# Mutating a nanobody against zinc chelation protein SecC

The target is the bacterial zinc chelation protein SecC.

Target sequence: MGVAKLGTKRRPAVVRVRTEERAMEILDLCNEHGIQVIIGIEPDEQENISDVERILSKPAPAKAPPRVGRNDYCPCGSGKKYKKCCARLAPGA

Starting nanobody, numbered sequentially along the chain: EVQLLESGGGEVQPGGSLRLSCAASGFTFSSYFMSWYRQAPGKQREWVSTISLGGSTAYAESVKGRFTISRDNAKNTLYLQMSSLRAEDTAVYYCAADDIDSDTGYIRFNDEADYWGQGTLVTVKP

Here is the predicted structure of the unmutated complex.
């Protein structure tokens, strides 16, 4: 009944970076800490490594973070994008 | 048919050096992230190093400063130069290839590579 822990094989951290060089830096960091990771390289998007920051005990800012984006991998551990899995259930918001 | 064929393994003394090669065929080599993994007897396979399309590199902490990954896109060949070898480096070394998943735009770095070689044995004598 438990939800998969973030950064594991069943629920990898999902991050977005702008360059291949940065992707390799994030990969180095994740492997040092035993974090399973999926890295998107999207030059036209803002970097988002919050999954990795959360695992490393860097808490979110005081204001509430955004919910899981539709194109992010689903937190249920299915391996599908959120929009193809859990977003259709319109959770209580 | 995709093939990745590792070579260059063998026996070496502690502190020694080896260079592994991985000859690739059956796919567009230059479009793939290329990686080395290794598996010691009785242990899980572990990531060693990755090189991107543009030549950026990443290394496991246990091999950083001792191993150097490189690629030659004209020869469709991936390399791993290993130096300062230790007994704990004894393992079967695997070549692996990943492309960017076109459906998601993401690369998985968790031993789910698209293609794998059969491995080459490296033994560092105690």
């Amino acid at each position: 009944m438990g939800v998969a822990k973030l950064g594991t094989k069943r629920r990898p951290a999902v991050v977005r970076v702008r360059t291949e060089e940065r992707a390799m830096e994030i990969l180095d960091l994740c492997n040092e800490h035993g974090i399973q990771v999926i890295i998107g390289i999207e030059p036209d998007e803002q970097e988002n490594i919050s999954d990795v920051e959360r695992i490393l005990s860097k808490p979110a800012p005081a204001k509430a973070p955004p919910r899981v984006g539709r194109n992010d991998y689903c937190p249920c551990g299915s391996g599908k994008k959120y929009k193809k899995c859990c977003a259709r259930l319109a959770p209580g918001a | 048919e995709v093939q990745l064929l590792e070579s260059g393994g063998g026996e070496v003394q502690p502190g020694g050096s080896l260079r592994l090669s991985c000859a690739a065929s059956g796919f567009t080599f230059s479009s793939y992230f290329m990686s080395w993994y290794r598996q010691a007897p009785g242990k899980q396979r572990e990531w060693v190093s990755t090189i991107s399309l543009g030549g950026s590199t990443a290394y496991a902490e246990s091999v950083k400063g001792r191993f150097t990954i490189s690629r030659d896109n004209a020869k469709n060949t991936l390399y791993l130069q290993m130096s300062s070898l230790r007994a704990e480096d004894t393992a079967v070394y695997y070549c692996a290839a990943d492309d960017i998943d076109s459906d998601t735009g993401y690369i998985r770095f968790n031993d789910e590579a698209d293609y794998w070689g059969q491995g080459t044995l490296v033994t560092v004598k105690p």

All structures and binding effects described here are computed predictions, which only experiments could confirm.

## Step 1: p.Ser56Gly

With p.Ser56Gly in the binder's CDR2, computed binding goes down relative to the starting design, which remains the reference. Neither design can be placed reliably on the target, so contacts cannot explain the cost of removing this side chain.

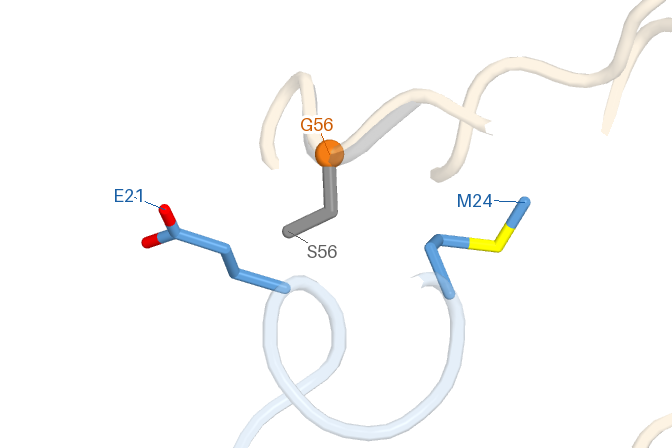
p.Ser56Gly near target Glu21 and Met24, with the old binder overlaid on the new pose, the old side chain gray, the new residue orange and target residues blue. Dashes in these pictures mark polar contacts in a single prediction; some don't hold up in repeat predictions, and the text doesn't count them.

## Step 2: p.Ser56Phe + p.Arg108Glu

Computed binding goes down with p.Ser56Phe + p.Arg108Glu. The pair adds an aromatic ring to CDR2 and reverses a charge in CDR3. The binding geometry stays uncertain, and the loss cannot be assigned to either mutation alone. Neither is kept.

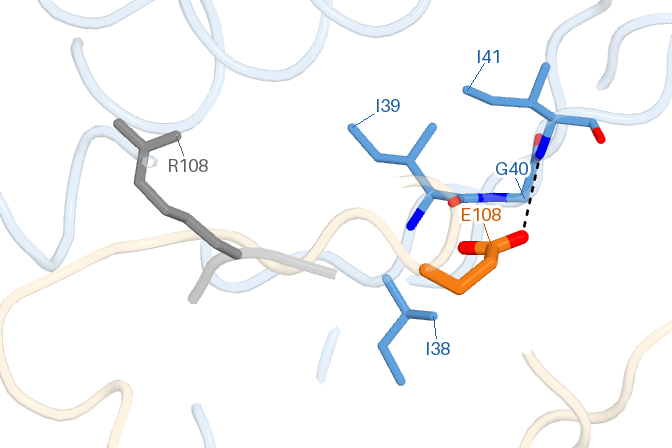
p.Arg108Glu beside target Ile38 to Ile41, with the old binder overlaid on the new pose.

## Step 3: p.Leu53Met

The CDR2 mutation p.Leu53Met leaves computed binding about the same. Exchanging one hydrophobic side chain for a more flexible one brings no dependable model of the complex, and the starting design is still the reference.

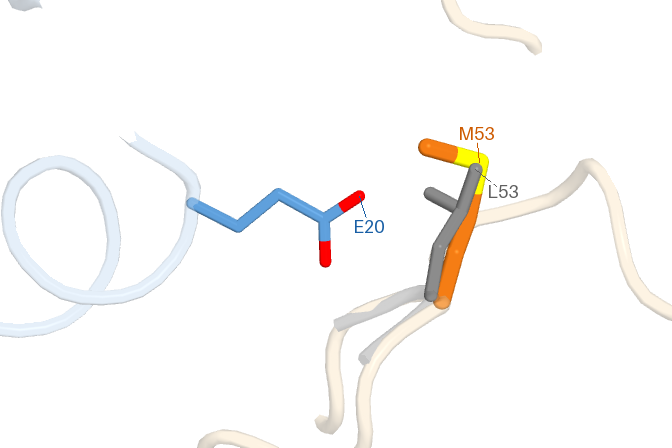
p.Leu53Met near target Glu20, with the old binder overlaid on the new pose.

## Step 4: p.Asp99Leu + p.Ile100Phe

With p.Asp99Leu + p.Ile100Phe in CDR3, computed binding goes up sharply. The binder now takes a well-defined position, in which its Phe100 rests against target Ile41 while its Leu99 has no consistent partner on the target.

An aromatic ring suits that hydrophobic strand residue, and removing the neighbouring charge may help the loop settle, but this step does not separate the two effects. The double mutant becomes the reference.

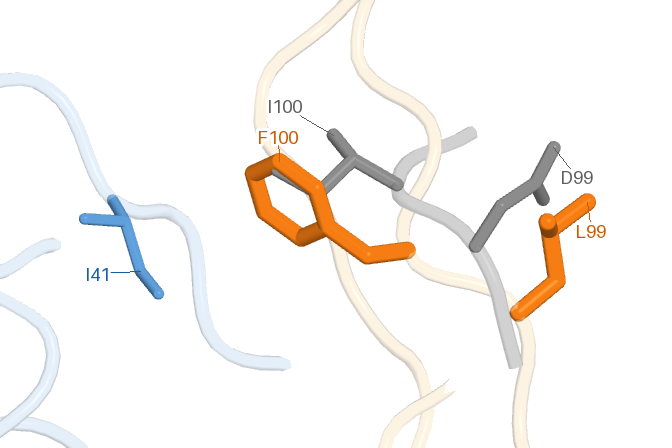
p.Asp99Leu + p.Ile100Phe with target Ile41.

## Step 5: p.Ser56Met

On introducing p.Ser56Met, computed binding goes down steeply. In the reference, binder Ser56 sits against Glu20 and Glu21 of the target helix; with methionine, the binder's placement becomes uncertain. The longer side chain may be hard to accommodate so close to the helix, and serine stays.

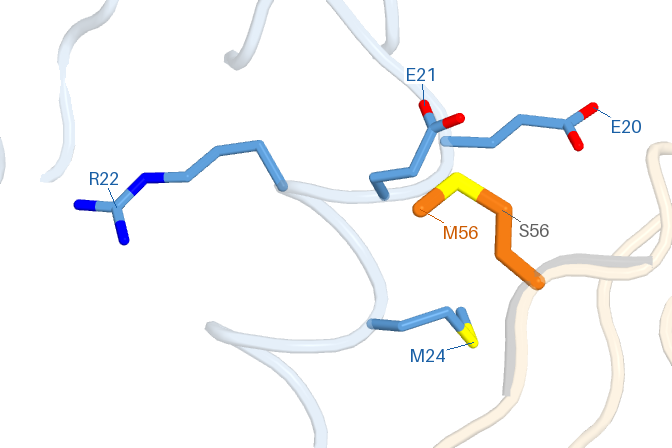
p.Ser56Met overlaid on the earlier pose, near target Glu20, Glu21, Arg22 and Met24.

## Step 6: p.Tyr106Ser

The CDR3 mutation p.Tyr106Ser sends computed binding far down. Binder Tyr106 hydrogen-bonds to target Arg16 and lies across target Ile38, Ile39 and Gly40. Serine keeps a hydroxyl but has neither the reach nor the flat surface of the ring, which probably explains why the complex is no longer reliably modelled. The reference keeps tyrosine.

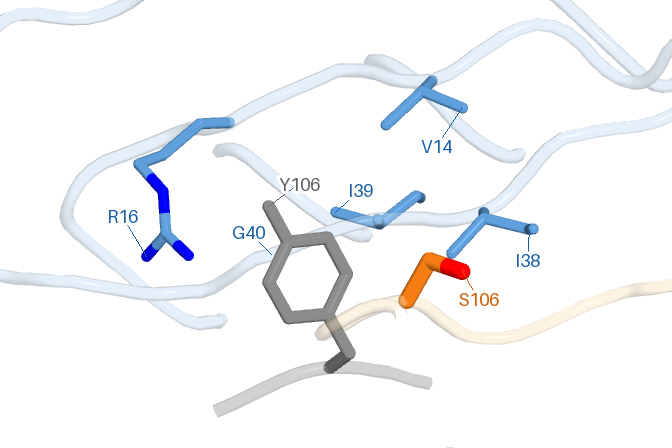
p.Tyr106Ser overlaid on the earlier pose, with target Val14, Arg16 and Ile38 to Gly40.

## Step 7: p.Ala58Thr + p.Phe100Leu

Computed binding goes down greatly with p.Ala58Thr + p.Phe100Leu. In CDR2, Thr58 keeps alanine's contact with target Met24, reaches target Leu27 and hydrogen-bonds to target Asp28. In CDR3, Leu100 loses the hold that phenylalanine has on target Ile41, which binder Phe33 now touches.

Binder Trp47, Ser56 and Ile107 also lose their packing against target Asp28, Glu20 and Ile39, respectively. Either the missing ring or the added bulk at position 58 could be responsible, and both mutations are dropped.

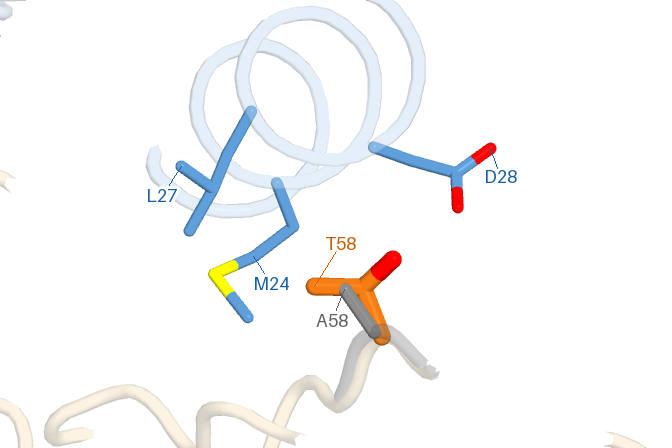
p.Ala58Thr with target Met24, Leu27 and Asp28, the old binder overlaid on the new pose.

## Step 8: p.Asp111Leu

After p.Asp111Leu in CDR3, computed binding goes down by a wide margin. Binder Asp111 lies against target Lys9 and uses its backbone to hydrogen-bond to target Gln36, whereas leucine only grazes Gln36.

Binder Tyr106 gains a hydrogen bond to target Glu42, but binder Phe100 and Gly105 lose their contacts with target Ile41, and binder Ile107 its packing against target Ile39. A bulky hydrophobic residue in this polar spot seems to disturb the loop's fit. It is not retained.

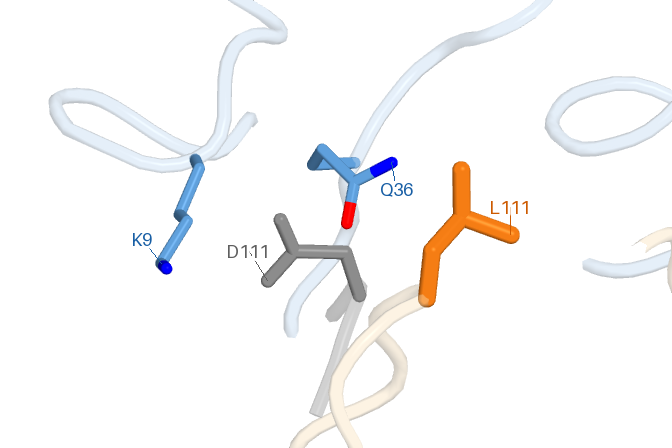
p.Asp111Leu with target Lys9 and Gln36.

## Step 9: p.Thr50Ser

With p.Thr50Ser in CDR2, computed binding goes down sharply. Binder Thr50 nestles against target Met24 and Leu27, the hydrophobic face of the helix. Serine lacks only a methyl group, yet the binder no longer has a trustworthy position, suggesting that this small nonpolar surface matters. Threonine remains.

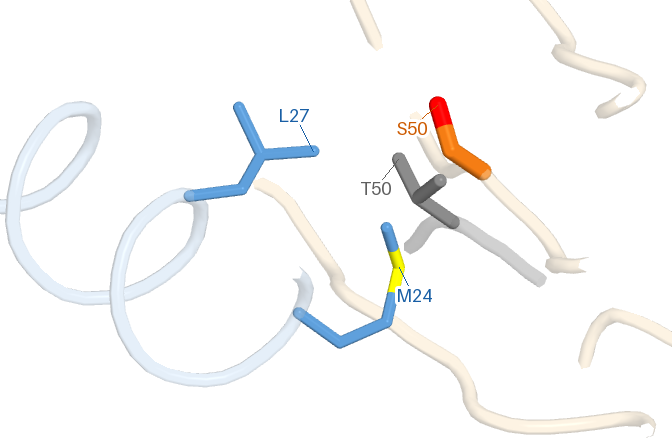
p.Thr50Ser with target Met24 and Leu27.

## Step 10: p.Tyr106Trp

The mutation p.Tyr106Trp brings computed binding far down. Tryptophan still covers target Ile38 to Gly40 and extends to target Val14 and Val15, but the hydrogen bond to target Arg16 disappears. Binder Phe33 and Leu53 gain contacts, while binder Trp47 and Ile107 lose packing against target Asp28 and Ile39.

Together with the serine result, this suggests that the site needs tyrosine's particular combination of ring size and hydroxyl. The reference is unchanged.

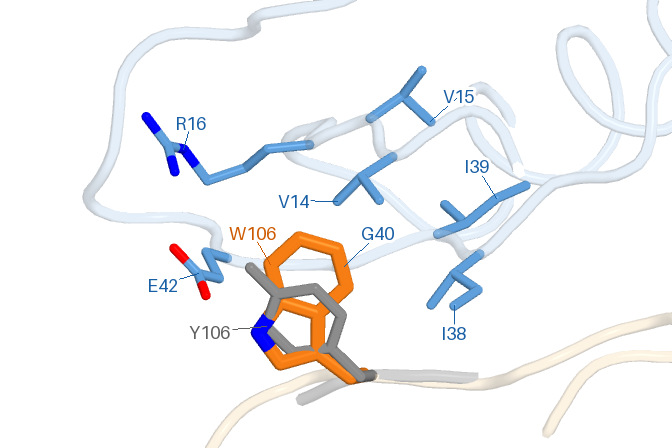
p.Tyr106Trp with target Val14 to Arg16, Ile38 to Gly40 and Glu42.

## Step 11: p.Ile107Val

Computed binding goes up with p.Ile107Val in CDR3. Both residues pair backbone to backbone with target Ile39 and rest against it, so the contacts do not explain the gain. Valine keeps the beta branching that suits a strand and may fit more easily for being smaller. It joins Leu99 and Phe100 in the new reference.

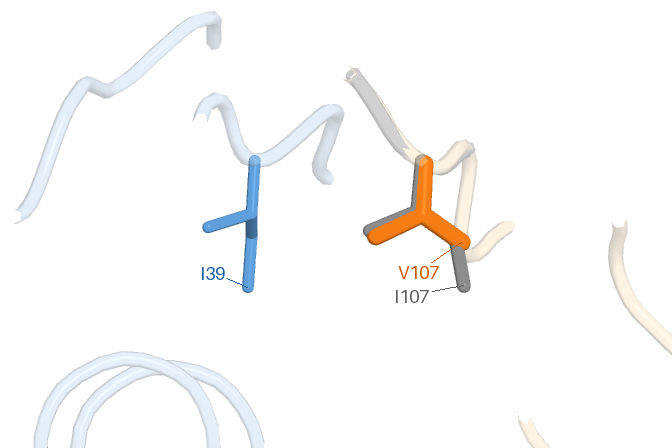
p.Ile107Val with target Ile39.

## Step 12: p.Ser56Arg

With p.Ser56Arg, computed binding goes down. Like serine, arginine touches target Glu20 and Glu21, but it forms no salt bridge with either. As with methionine, length may be the difficulty, and an opposite charge does not appear to make up for it. Serine is kept.

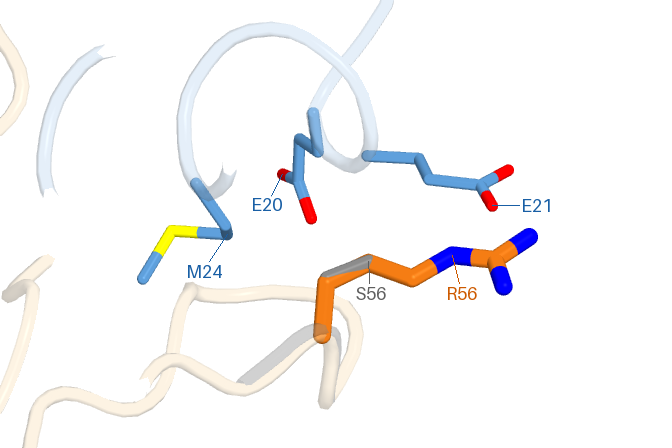
p.Ser56Arg with target Glu20, Glu21 and Met24.

## Step 13: p.Leu53Lys

Following p.Leu53Lys, computed binding goes down steeply. Binder Leu53 only brushes target Glu20, whereas lysine forms a salt bridge with it. Binder Asp111 also gains a salt bridge, to target Lys9, and binder Phe33 reaches target Glu20 and Ile41.

Against this, binder Ser56 leaves target Glu21, and the backbone of binder Asp111 releases target Gln36. The ion pairs may not repay the rearrangement and the cost of stripping water from their charges. Leucine stays.

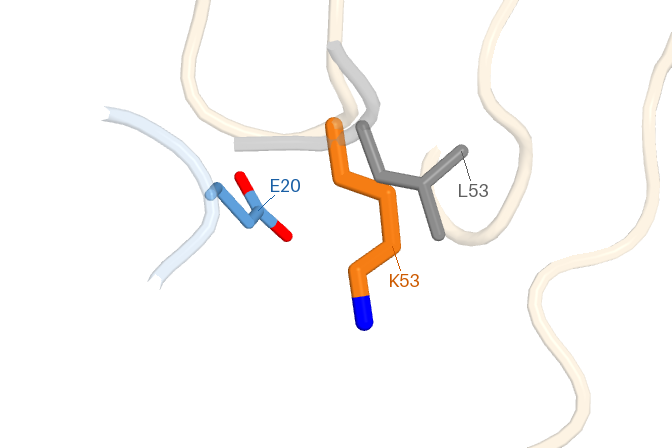
p.Leu53Lys with target Glu20.

## Step 14: p.Asp111Gly

Computed binding holds roughly steady with p.Asp111Gly. In the current reference, binder Asp111 hydrogen-bonds to target Gln36 through both backbone and side chain, and glycine keeps the backbone bond. The carboxylate thus looks dispensable, so the earlier loss with leucine more likely reflects hydrophobic bulk than missing charge. The reference retains aspartate.

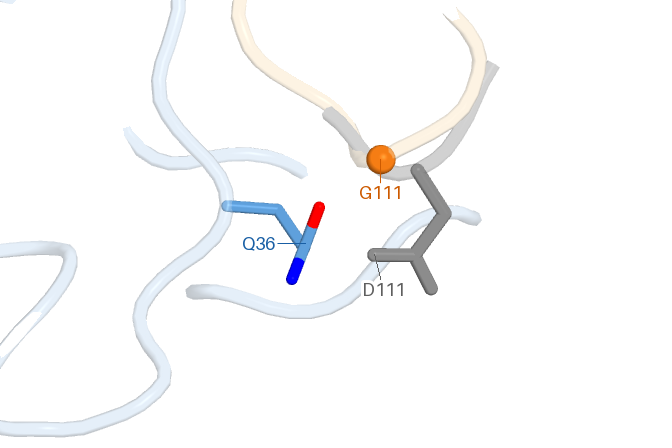
p.Asp111Gly with target Gln36.

## Step 15: p.Ser56Ala

The mutation p.Ser56Ala makes little difference to computed binding and is not carried forward. Alanine lies against target Glu20 and Glu21 as serine does, so the hydroxyl seems unnecessary. Given the losses with methionine and arginine, and with glycine in the starting design, the position appears to prefer a small side chain to a long one or none.

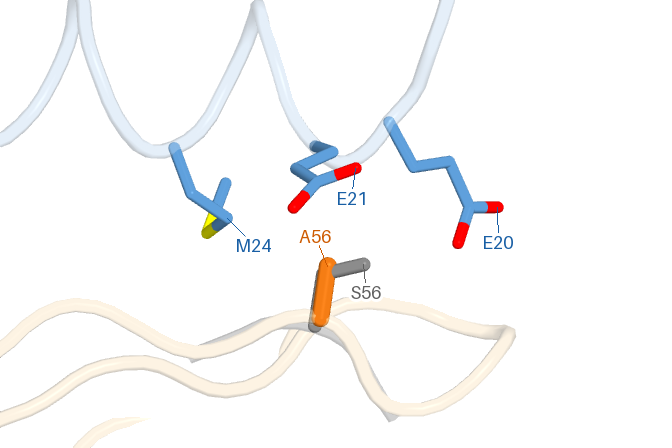
p.Ser56Ala with target Glu20, Glu21 and Met24.

## Step 16: p.Phe33Ser

With p.Phe33Ser in CDR1, computed binding goes down greatly. Binder Phe33 leans on target Met24, a commonly favorable pairing of aromatic ring and methionine. Small, polar serine probably leaves that surface uncovered, and the binder's position becomes uncertain. Phenylalanine is retained.

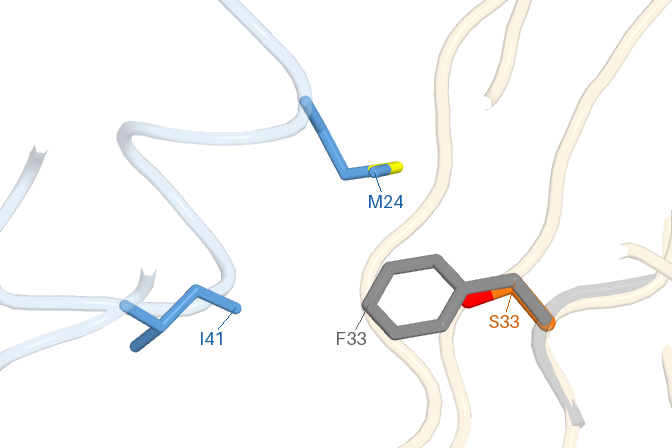
p.Phe33Ser overlaid on the earlier pose, with target Met24 and Ile41.

## Step 17: p.Thr57Met

Computed binding is essentially unchanged by p.Thr57Met in CDR2. Either residue makes only glancing contact with target Met24, which may be why methionine is tolerated here but not at neighbouring binder position 56. The reference stays as it is.

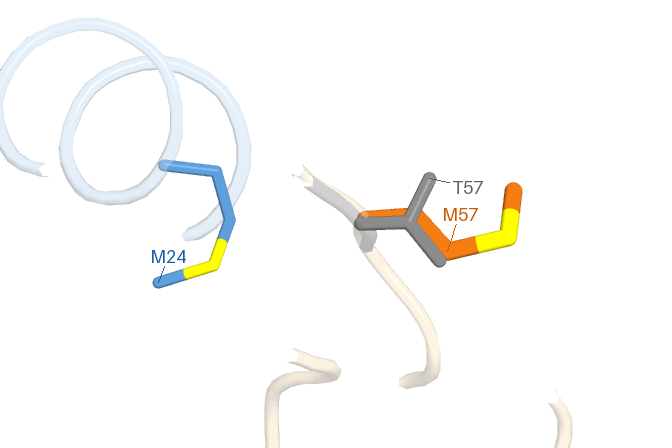
p.Thr57Met with target Met24.

## Step 18: p.Gly54Asp + p.Arg108Lys

The pair p.Gly54Asp + p.Arg108Lys leaves computed binding about level. Binder Asp54 keeps the backbone hydrogen bond to target Glu20 and adds packing, but brings like charges together. Nearby, binder Leu53 and Ser56 gain hydrogen bonds with target Glu20 and Glu21. Binder Lys108 lies against target Ile38 as arginine does.

New contacts and repulsion may cancel, although the separate effects of the mutations are unknown. Neither is adopted.

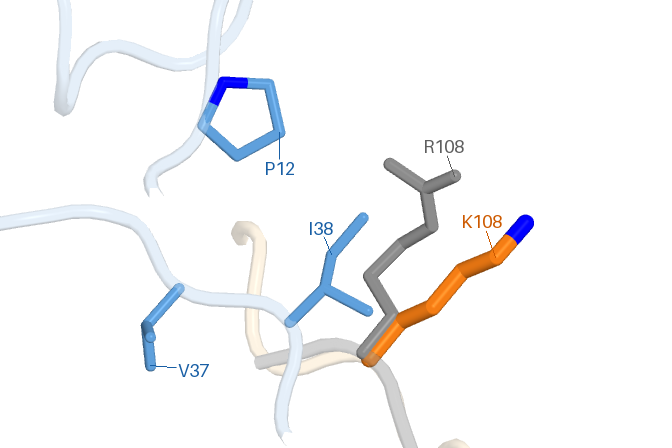
p.Arg108Lys with target Pro12, Val37 and Ile38.

## Step 19: p.Asp114Thr

With p.Asp114Thr in CDR3, computed binding goes up, and the variant becomes the reference. Neither residue consistently touches the target. The backbone of binder Phe109 switches its hydrogen bond from target Val37 to target Gln36, binder Asp111 loses its backbone bond to that glutamine, and binder Glu112 loses a salt bridge with target Lys9. These changes do not readily explain the gain, which may arise indirectly from the loop's shape or reduced charge.

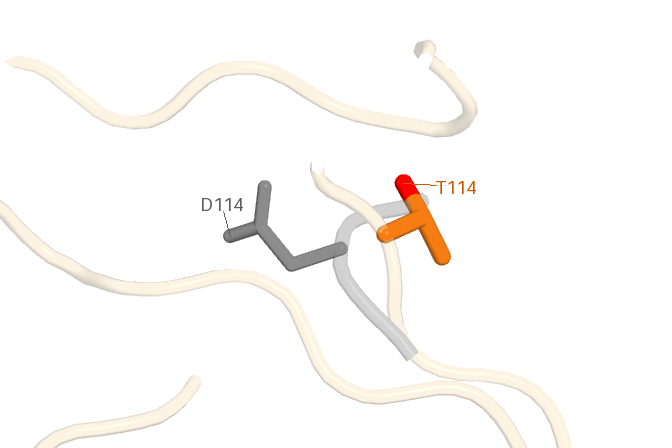
p.Asp114Thr, with the old binder overlaid on the new pose and no target residue near enough to draw.

## The design with p.Asp99Leu + p.Ile100Phe + p.Ile107Val + p.Asp114Thr

This last reference is the best design overall, with computed binding far above that of the start and a confidently modelled interface.

Final sequence: EVQLLESGGGEVQPGGSLRLSCAASGFTFSSYFMSWYRQAPGKQREWVSTISLGGSTAYAESVKGRFTISRDNAKNTLYLQMSSLRAEDTAVYYCAADLFDSDTGYVRFNDEATYWGQGTLVTVKP

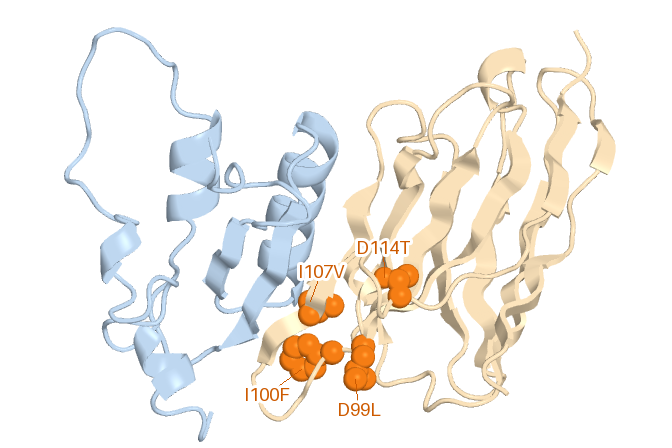
The final complex, with the target pale blue, the binder pale orange and the side chains that differ from the start as orange spheres.

## What this target wants from a binder

The predictions favor a binder that engages both a strand and a helix of the target. Along the strand, the backbones of binder Gly105, Val107 and Phe109 hydrogen-bond to target Ile41, Ile39 and Gln36. The preferred binder side chains are tyrosine at 106 and valine at 107. Binder Phe100, introduced together with Leu99, covers target Ile41, binder Arg108 lies along target Ile38, and binder Phe109 spans target Ile39 and Leu27.

On the helix, the modelled interface centres on target Met24, surrounded by binder Phe33, Thr50, Ser52 and Ala58. The ring at 33 and the methyl group at 50 appear especially important. Polar contacts flank this patch: binder Ser52 and Gly54 hydrogen-bond to target Glu20, and the binder's framework Lys64 pairs with target Asp28, which framework Trp47 also touches. Serine or alanine suits binder position 56, and away from the interface threonine is favored over aspartate at 114.

The predictions argue against long side chains at binder position 56, lysine at 53, leucine at 111, tryptophan at 106, and serine at 33, 50 or 106. They favor preserving the close fit to helix and strand over adding a salt bridge or hydrogen bond at its expense.